Target, a thioredoxin domain-containing protein from Comamonadaceae: MANASAIEPTVRVVCLCASWCGVCRDFVSQYQETMRATPSVVFDWYDIEDDVERLGDVDVESFPCILIGVQGEPVFFGPITPNRGSLELLIQRAPNMTPLPQSQVDRDRLETILRIK
Starting binder, a 75-residue minibinder: MSIEELLARLRRRRRIDEMLMRIEEQAIAYYRENGAQDPSYGFYMTPEDYETVRRRLRRLKRRYRRIDALVALLQ

Predicted structure:
Amino acid sequence: MANASAIEPTVRVVCLCASWCGVCRDFVSQYQETMRATPSVVFDWYDIEDDVERLGDVDVESFPCILIGVQGEPVFFGPITPNRGSLELLIQRAPNMTPLPQSQVDRDRLETILRIK
Amino acid sequence: MSIEELLARLRRRRRIDEMLMRIEEQAIAYYRENGAQDPSYGFYMTPEDYETVRRRLRRLKRRYRRIDALVALLQ
């Protein structure tokens, strides 16, 4: 039986990048195109150095690093191929993803980032 | 602000600066080994980016040492 709720879950996408990284600079337009194509999704972009006071000690493997939350629960955190198609596929799948396990390193930090206003 | 509150803020900043140094050092190490040859890599830098990161890392290391010294003095 399908869930009786008619309200779609809130999806939030956060990109973590650095201004000195060429991949990040090249990804900006793709990210913006994705934002325009998916207006129901909340998008943020943070620089790991310039926005450090808000981000804290979040550790990234490489850029661009994407965090996706569904109703405040992190469901994905990691680097992606820097193109609109890869990001759109993750967004489409996000509502059906299982939240990251409670035992995952940095999970509390990721939840905090998803609540930045 | 109490000394305990100041120490907590300095220790938090020190931890953040350690993380930033690690990331910048990883980017520099990649560049030294590979140069600016693969623009698809997540730490890709032009030669200009590389010099910028090296300059930022030197400033960050100086700040880290200052914060570390203050923590040692106050604790």

Thioredoxin-like proteins commonly carry a pair of cysteines spaced as C-x-x-C, and in this target C21 and C24 fit that pattern. The binder sat over the loop that holds the first of them. The target's W20 lay at the center of the site, exposed and aromatic, with G22, V23 and R25 close by. Around it ran a second stretch, from I48 to F63, rich in acidic residues: E49, E53, D57, D59 and E61. The site therefore offered a greasy center with a negatively charged rim.

The binder met it with three segments. Its first helix laid a row of arginines along the acidic rim (R13 to E53, R15 to D57, R22 to D59), while I16, M19, L20, I23 and A27 made the nonpolar contacts. Its loop, from G42 to M45, ran past W20 and F63, and paired backbone to backbone with the target at G22 and F63. Its second helix contributed D49, V53 and R56. One feature looked awkward: the binder's E24 sat near the target's E49, negative beside negative.

The structures described here were modelled, and every change in binding was likewise a computed prediction, not a measurement. Whether any of these designs really binds is unknown. In each round, one replacement was made in the parent sequence, meaning the best design so far.

The first round tested R56W, in the binder's second helix. R56 had lain against the target's E49 and formed a salt bridge with it. In the binder, R56W was predicted to produce looser binding than the parent sequence, which stayed as it was. The model gave no reliable placement for the variant, so its new contacts are unknown. A likely reason is that tryptophan, though large, has no positive charge to offer E49.

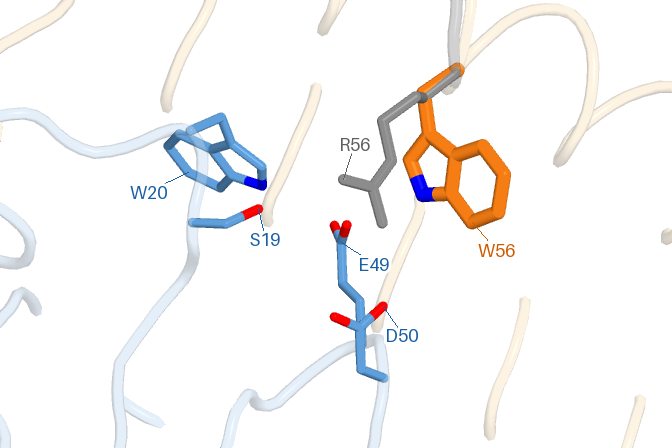
R56W, with the old side chain in gray, the new one in orange and the target's S19, W20, E49 and D50 in blue; the variant is laid onto the earlier design's pose. Only one of the repeated predictions is pictured each time, with dashes for its possible hydrogen bonds; the text counts only contacts that most of the models share.

The next round turned to the first helix with R22Y. R22 had formed a salt bridge with the target's D59. With R22Y, the binder likely ranked below the parent sequence, so R22 was kept. Again the variant could not be placed with any certainty. Tyrosine is neutral at ordinary pH, so the loss of the charge pairing with D59 probably counted against it.

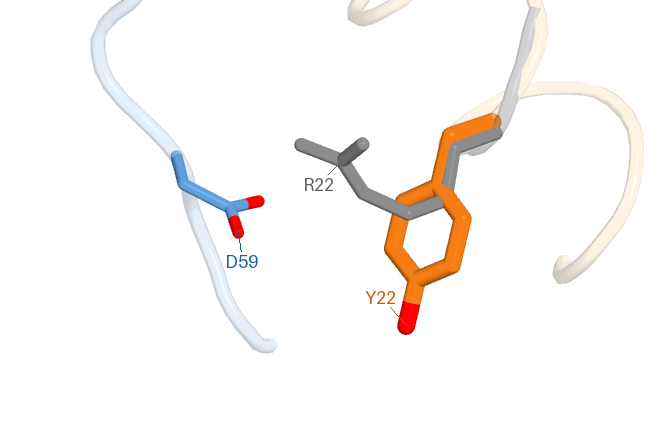
R22Y, laid onto the earlier design's pose, beside the target's D59.

Q26R came next, one turn further along the same helix. Q26 had made no lasting contact with the target, although D59 and the backbone around V60 were within reach of a longer side chain. Against the target, the Q26R variant was predicted to perform far better than the parent sequence, and it became the new parent. R26 formed a salt bridge with D59 and a hydrogen bond to the backbone of V60, while the binder's F43 lost its contact with W20. The gain probably came from putting a positive charge where the rim was negative.

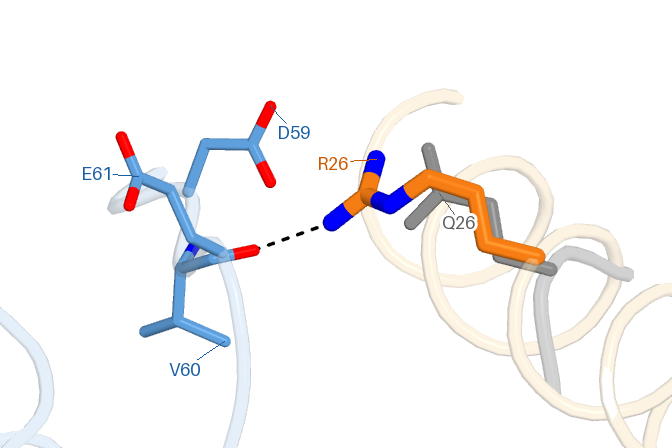
Q26R, with the target's D59, V60 and E61.

The loop was tested with F43S. In the current parent, F43 rested against the target's E61, S62 and F63. In the binder, F43S was predicted to produce much looser binding than the parent sequence, and F43 stayed. No trustworthy arrangement emerged for S43. Serine is small and polar, so it probably could not replace the nonpolar surface that F43 had offered F63.

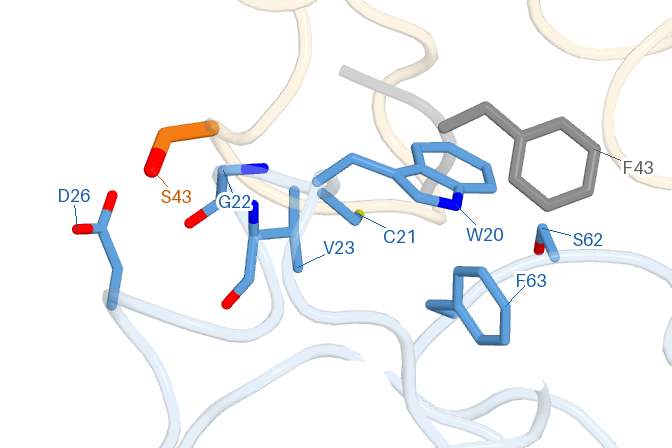
F43S, laid onto the earlier design's pose, with the target's W20, C21, G22, V23, D26, S62 and F63.

E24N addressed the awkward spot in the first helix, where the binder's E24 faced the target's E49. Asparagine is close in size to glutamate but carries no charge. With E24N, the binder likely ranked alongside the parent sequence, and the replacement was not carried forward. N24 made only fleeting contact with W20 and E49; elsewhere, F43 regained W20 but let go of E61. Removing the like charge may have helped a little, but the new side chain put almost nothing in its place.

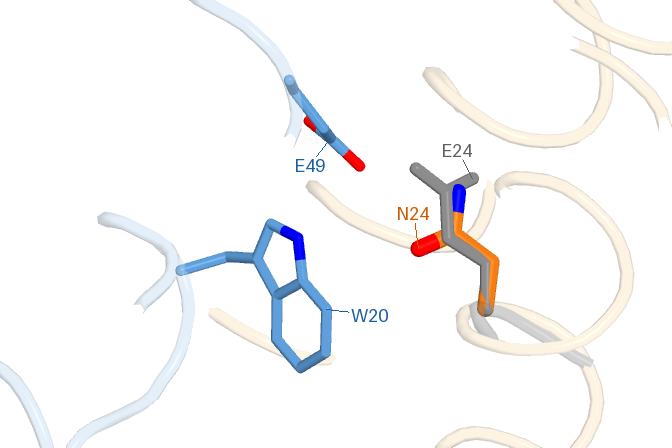
E24N, with the target's W20 and E49.

A27G came next, also in the first helix. A27 had placed its small methyl group against the target's W20. Against the target, the A27G variant was predicted to perform far worse than the parent sequence, which remained in use. The variant's position at the interface could not be settled. Glycine has no side chain to set against W20, and it also tends to loosen a helix, which may be why so small a change cost so much.

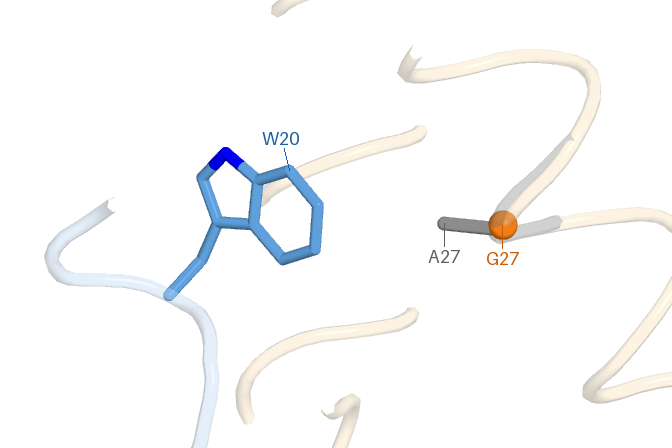
A27G, laid onto the earlier design's pose, next to the target's W20.

In the second helix, V53H replaced another residue that touched W20. V53 had given the tryptophan a compact, nonpolar neighbor. In the binder, V53H was predicted to produce much looser binding than the parent sequence, so V53 was retained. The modelled position of the variant was too uncertain to read contacts from. Histidine is larger and more polar than valine, and probably suited this greasy contact poorly.

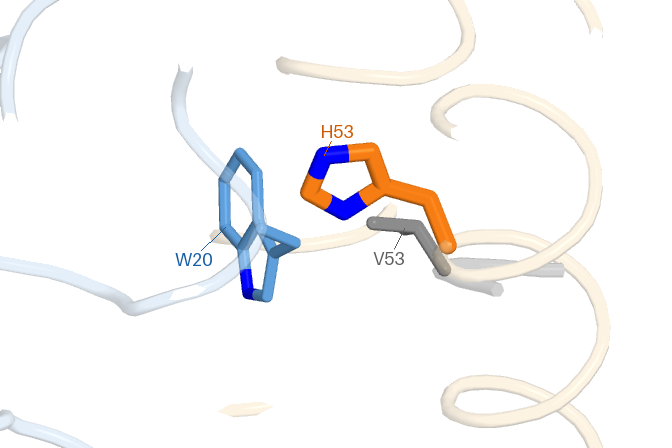
V53H, laid onto the earlier design's pose, with the target's W20.

D49L followed, at the start of the same helix. D49 had done two things: it lay against W20 and formed a salt bridge with the target's R25, one of the few basic residues in the site. With D49L, the binder likely ranked far below the parent sequence, and D49 was kept. No dependable pose came out for the variant. Leucine could in principle still touch W20, but it cannot pair with R25, so the lost charge is the likelier cause.

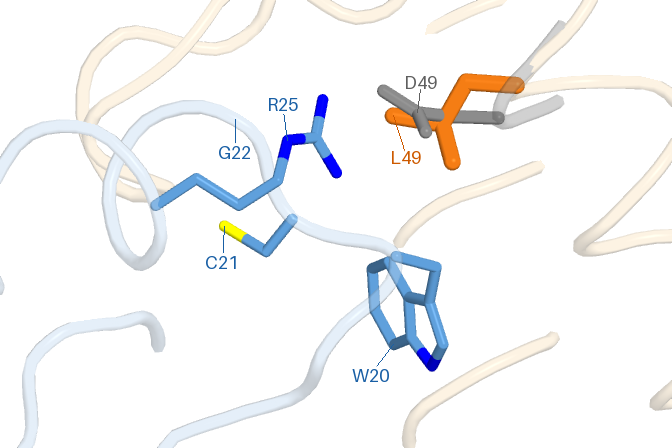
D49L, laid onto the earlier design's pose, with the target's W20, C21, G22 and R25.

The loop residue M45 was then replaced in M45Q. M45 had rested its long, flexible, nonpolar side chain on W20. Against the target, the M45Q variant was predicted to perform far worse than the parent sequence, which went forward unchanged. Where Q45 would settle remained unclear. Glutamine is similar in length but ends in a polar amide, which probably paid a price for being buried against the tryptophan.

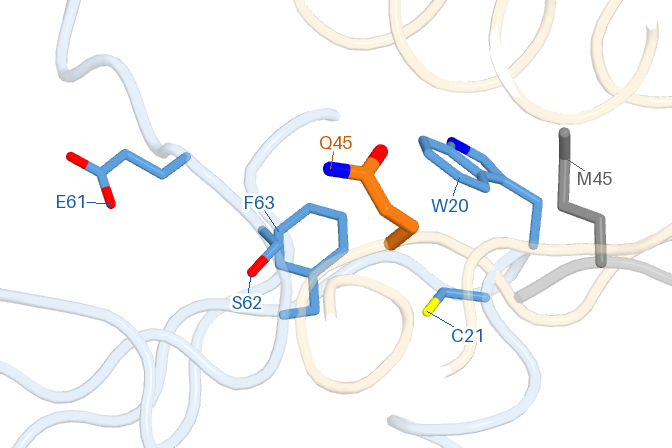
M45Q, laid onto the earlier design's pose, with the target's W20, C21, E61, S62 and F63.

R26Y revisited the position changed earlier. R26 was holding D59 through a salt bridge and the backbone of V60 through a hydrogen bond. In the binder, R26Y was predicted to produce much looser binding than the parent sequence, so the arginine stayed. The model could not fix the variant's place on the target. Together with the earlier Q26R round, this suggests that a positive charge mattered here: neutral glutamine and neutral tyrosine both fared worse than arginine.

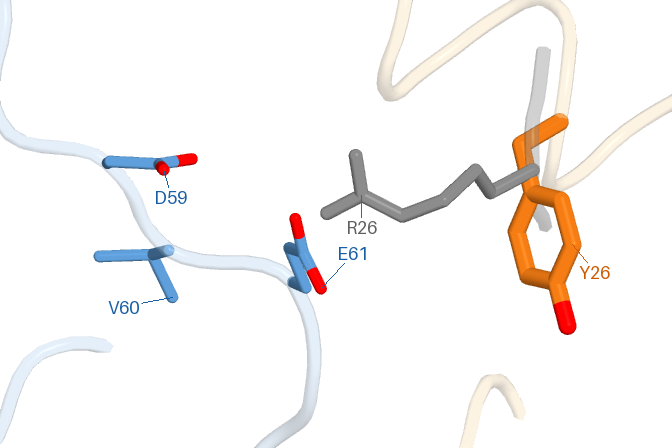
R26Y, with the target's D59, V60 and E61.

T46Q tested a loop residue at the edge of the site, where T46 only grazed the target's R25. With T46Q, the binder likely ranked far below the parent sequence, and T46 was kept. Once more there was no firm placement, so the new contacts are unknown. So little contact was at stake that the contacts do not explain the size of the drop.

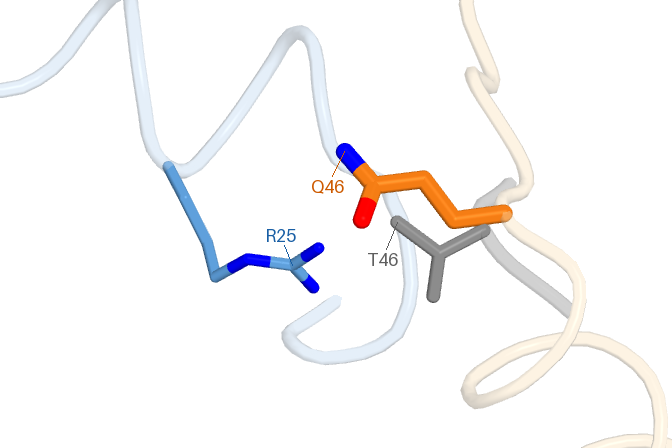
T46Q, laid onto the earlier design's pose, with the target's R25.

F43L returned to the loop. F43 was still lying against E61, S62 and F63, and leucine would keep the position nonpolar while removing the aromatic ring. Against the target, the F43L variant was predicted to perform better than the parent sequence, and it became the new parent. L43 kept S62 and F63 but gave up E61. Nearby, R26 exchanged its salt bridge with D59 for a hydrogen bond to the backbone of E61, and I23 lost W20. Leucine's smaller, still nonpolar side chain may simply have fitted better, though with several contacts shifting at once the cause stays uncertain.

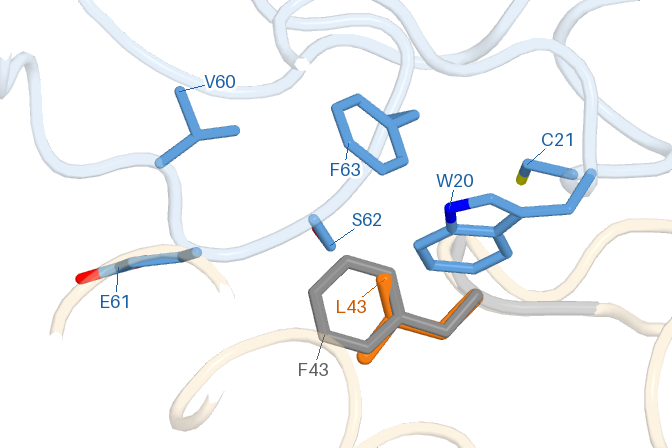
F43L, with the target's W20, C21, V60, E61, S62 and F63.

A27M took the position where glycine had been tried and went the other way, toward bulk. A27 was still resting against W20. In the binder, A27M was predicted to produce looser binding than the parent sequence, so alanine remained. M27 did keep W20, and R12 and M19 picked up new contacts, but R13 lost its salt bridge with E53, and R15 and I16 each lost packing contacts. The larger side chain probably pushed the helix out of its best position.

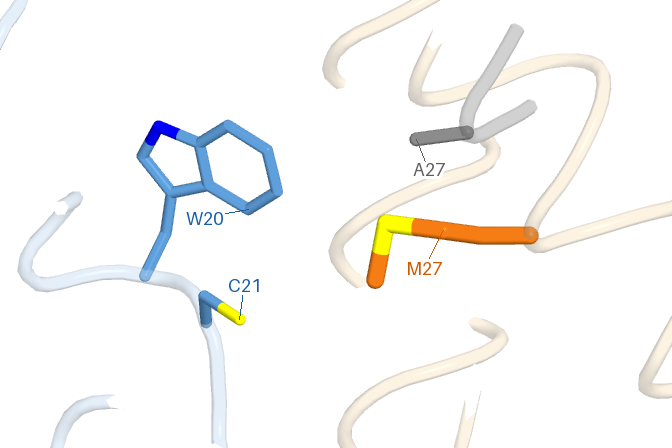
A27M, with the target's W20 and C21.

E24Y revisited the glutamate beside E49, this time with a large aromatic residue. With E24Y, the binder likely ranked above the parent sequence, and it became the new parent. Y24 lay against both W20 and E49 and formed a hydrogen bond to E49. I23 regained W20, while L20 lost E49. Tyrosine probably suited the spot because its ring could cover W20 while its hydroxyl met the acidic residue without a like charge.

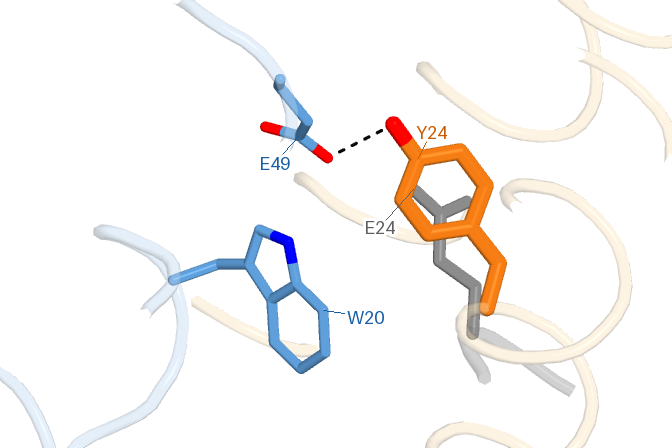
E24Y, with the target's W20 and E49.

M45L tested whether another nonpolar residue could stand in for the methionine on W20. Against the target, the M45L variant was predicted to perform far worse than the parent sequence, and M45 stayed. L45 still touched W20, and R56 now reached it too. Elsewhere, however, the backbone hydrogen bond between Y44 and G22 disappeared, M19 lost D57 and I23 lost I48. Being nonpolar was evidently not enough; leucine's shorter, branched shape may have disturbed the loop.

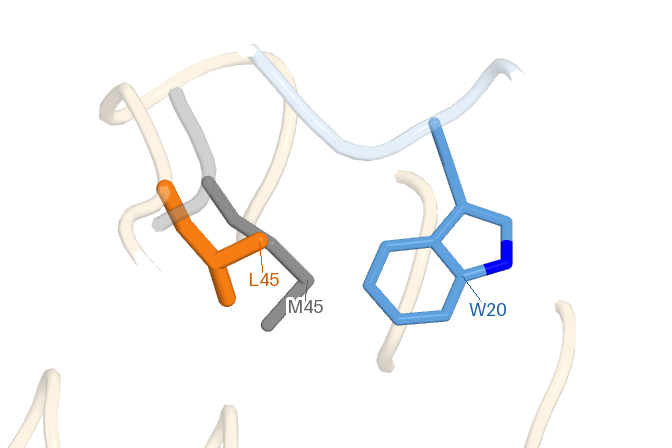
M45L, with the target's W20.

I16L was a subtle replacement in the first helix, exchanging one nonpolar residue for another of the same size. I16 had rested against V52, G56 and D57. In the binder, I16L was predicted to produce binding equivalent to the parent sequence's, and it was not carried forward. L16 kept all three contacts. L20 gained V52 and R26 gained E61, but the salt bridges from R15 to D57 and from R22 to D59 were lost. The similar side chains probably account for the similar result, although it is not clear why the lost salt bridges cost so little.

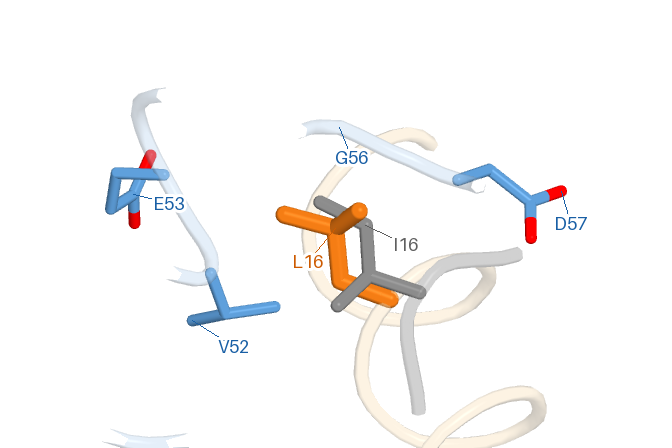
I16L, with the target's V52, E53, G56 and D57.

Y24D then put an acidic residue where the tyrosine now sat against W20 and E49. With Y24D, the binder likely ranked far below the parent sequence, so Y24 was kept. The variant had no well-defined pose. Aspartate loses the ring and brings a negative charge back beside E49. The original glutamate had been tolerated there, however, so charge alone does not account for so large a fall.

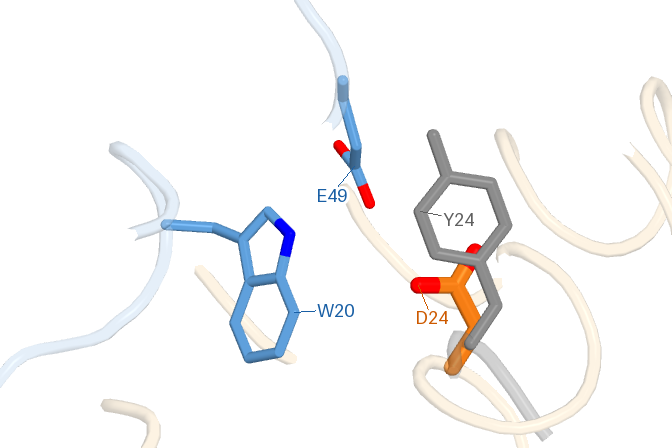
Y24D, with the target's W20 and E49.

Y44R replaced the loop tyrosine beside G22. Y44 had touched G22 with its side chain and held it through a hydrogen bond between the two backbones. Against the target, the Y44R variant was predicted to perform on par with the parent sequence, which was left unchanged. R44 kept the backbone pairing and added a salt bridge with D26, a hydrogen bond to the backbone of G22 and contact with V23. Meanwhile, I16 lost V52, and R26 moved from the backbone of E61 back to D59. The new contacts may have been offset by these shifts, but the contacts alone do not settle it.

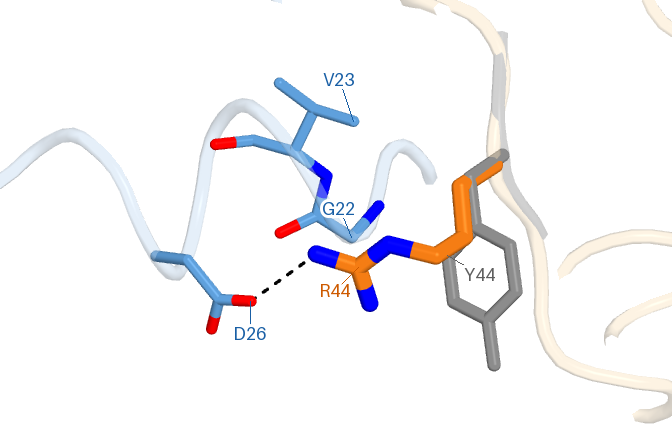
Y44R, with the target's G22, V23 and D26.

The overall best design was therefore the one that carried Q26R, F43L and E24Y together, and it was predicted to bind far better than the starting binder.

Final binder: MSIEELLARLRRRRRIDEMLMRIYERAIAYYRENGAQDPSYGLYMTPEDYETVRRRLRRLKRRYRRIDALVALLQ

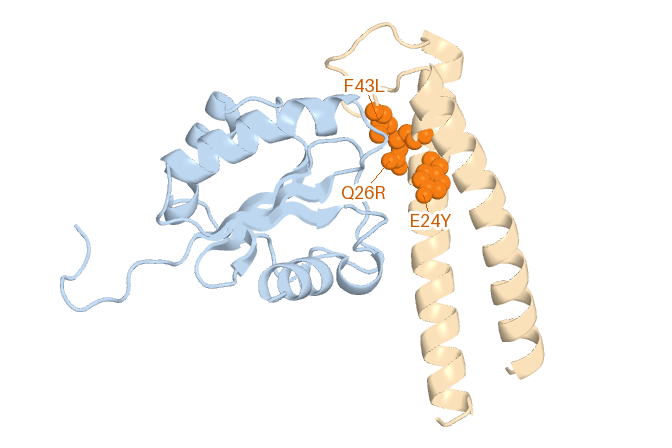
The whole final complex, with the target in pale blue, the binder in pale orange and the side chains that differ from the start shown as orange spheres.

Taken together, the predictions favored a binder that covered W20 with nonpolar and aromatic surface and met the acidic rim with positive charge. Around W20, position 27 favored alanine, since both glycine and methionine fell behind. Position 45 favored methionine over glutamine and leucine, and position 53 favored valine over histidine. Position 24 favored tyrosine, which could touch W20 and bond to E49; asparagine gained nothing there, and acidic residues were best avoided.

Along the rim, the predictions favored arginine at positions 22, 26 and 56, facing D59, the D59 to E61 stretch and E49. Neutral aromatic replacements lost ground at all three. The target's R25 called for the opposite charge, and aspartate at position 49 supplied it. In the loop, position 43 favored a nonpolar side chain, with leucine ahead of phenylalanine and serine far behind, though neighboring contacts moved as well.

Some positions were more forgiving. Isoleucine and leucine were predicted to be equivalent at position 16, as were tyrosine and arginine at position 44, where the backbone bond to G22 survived either way. Position 46 was a caution: it hardly met the target, yet glutamine there was predicted to be costly for reasons the contacts did not reveal.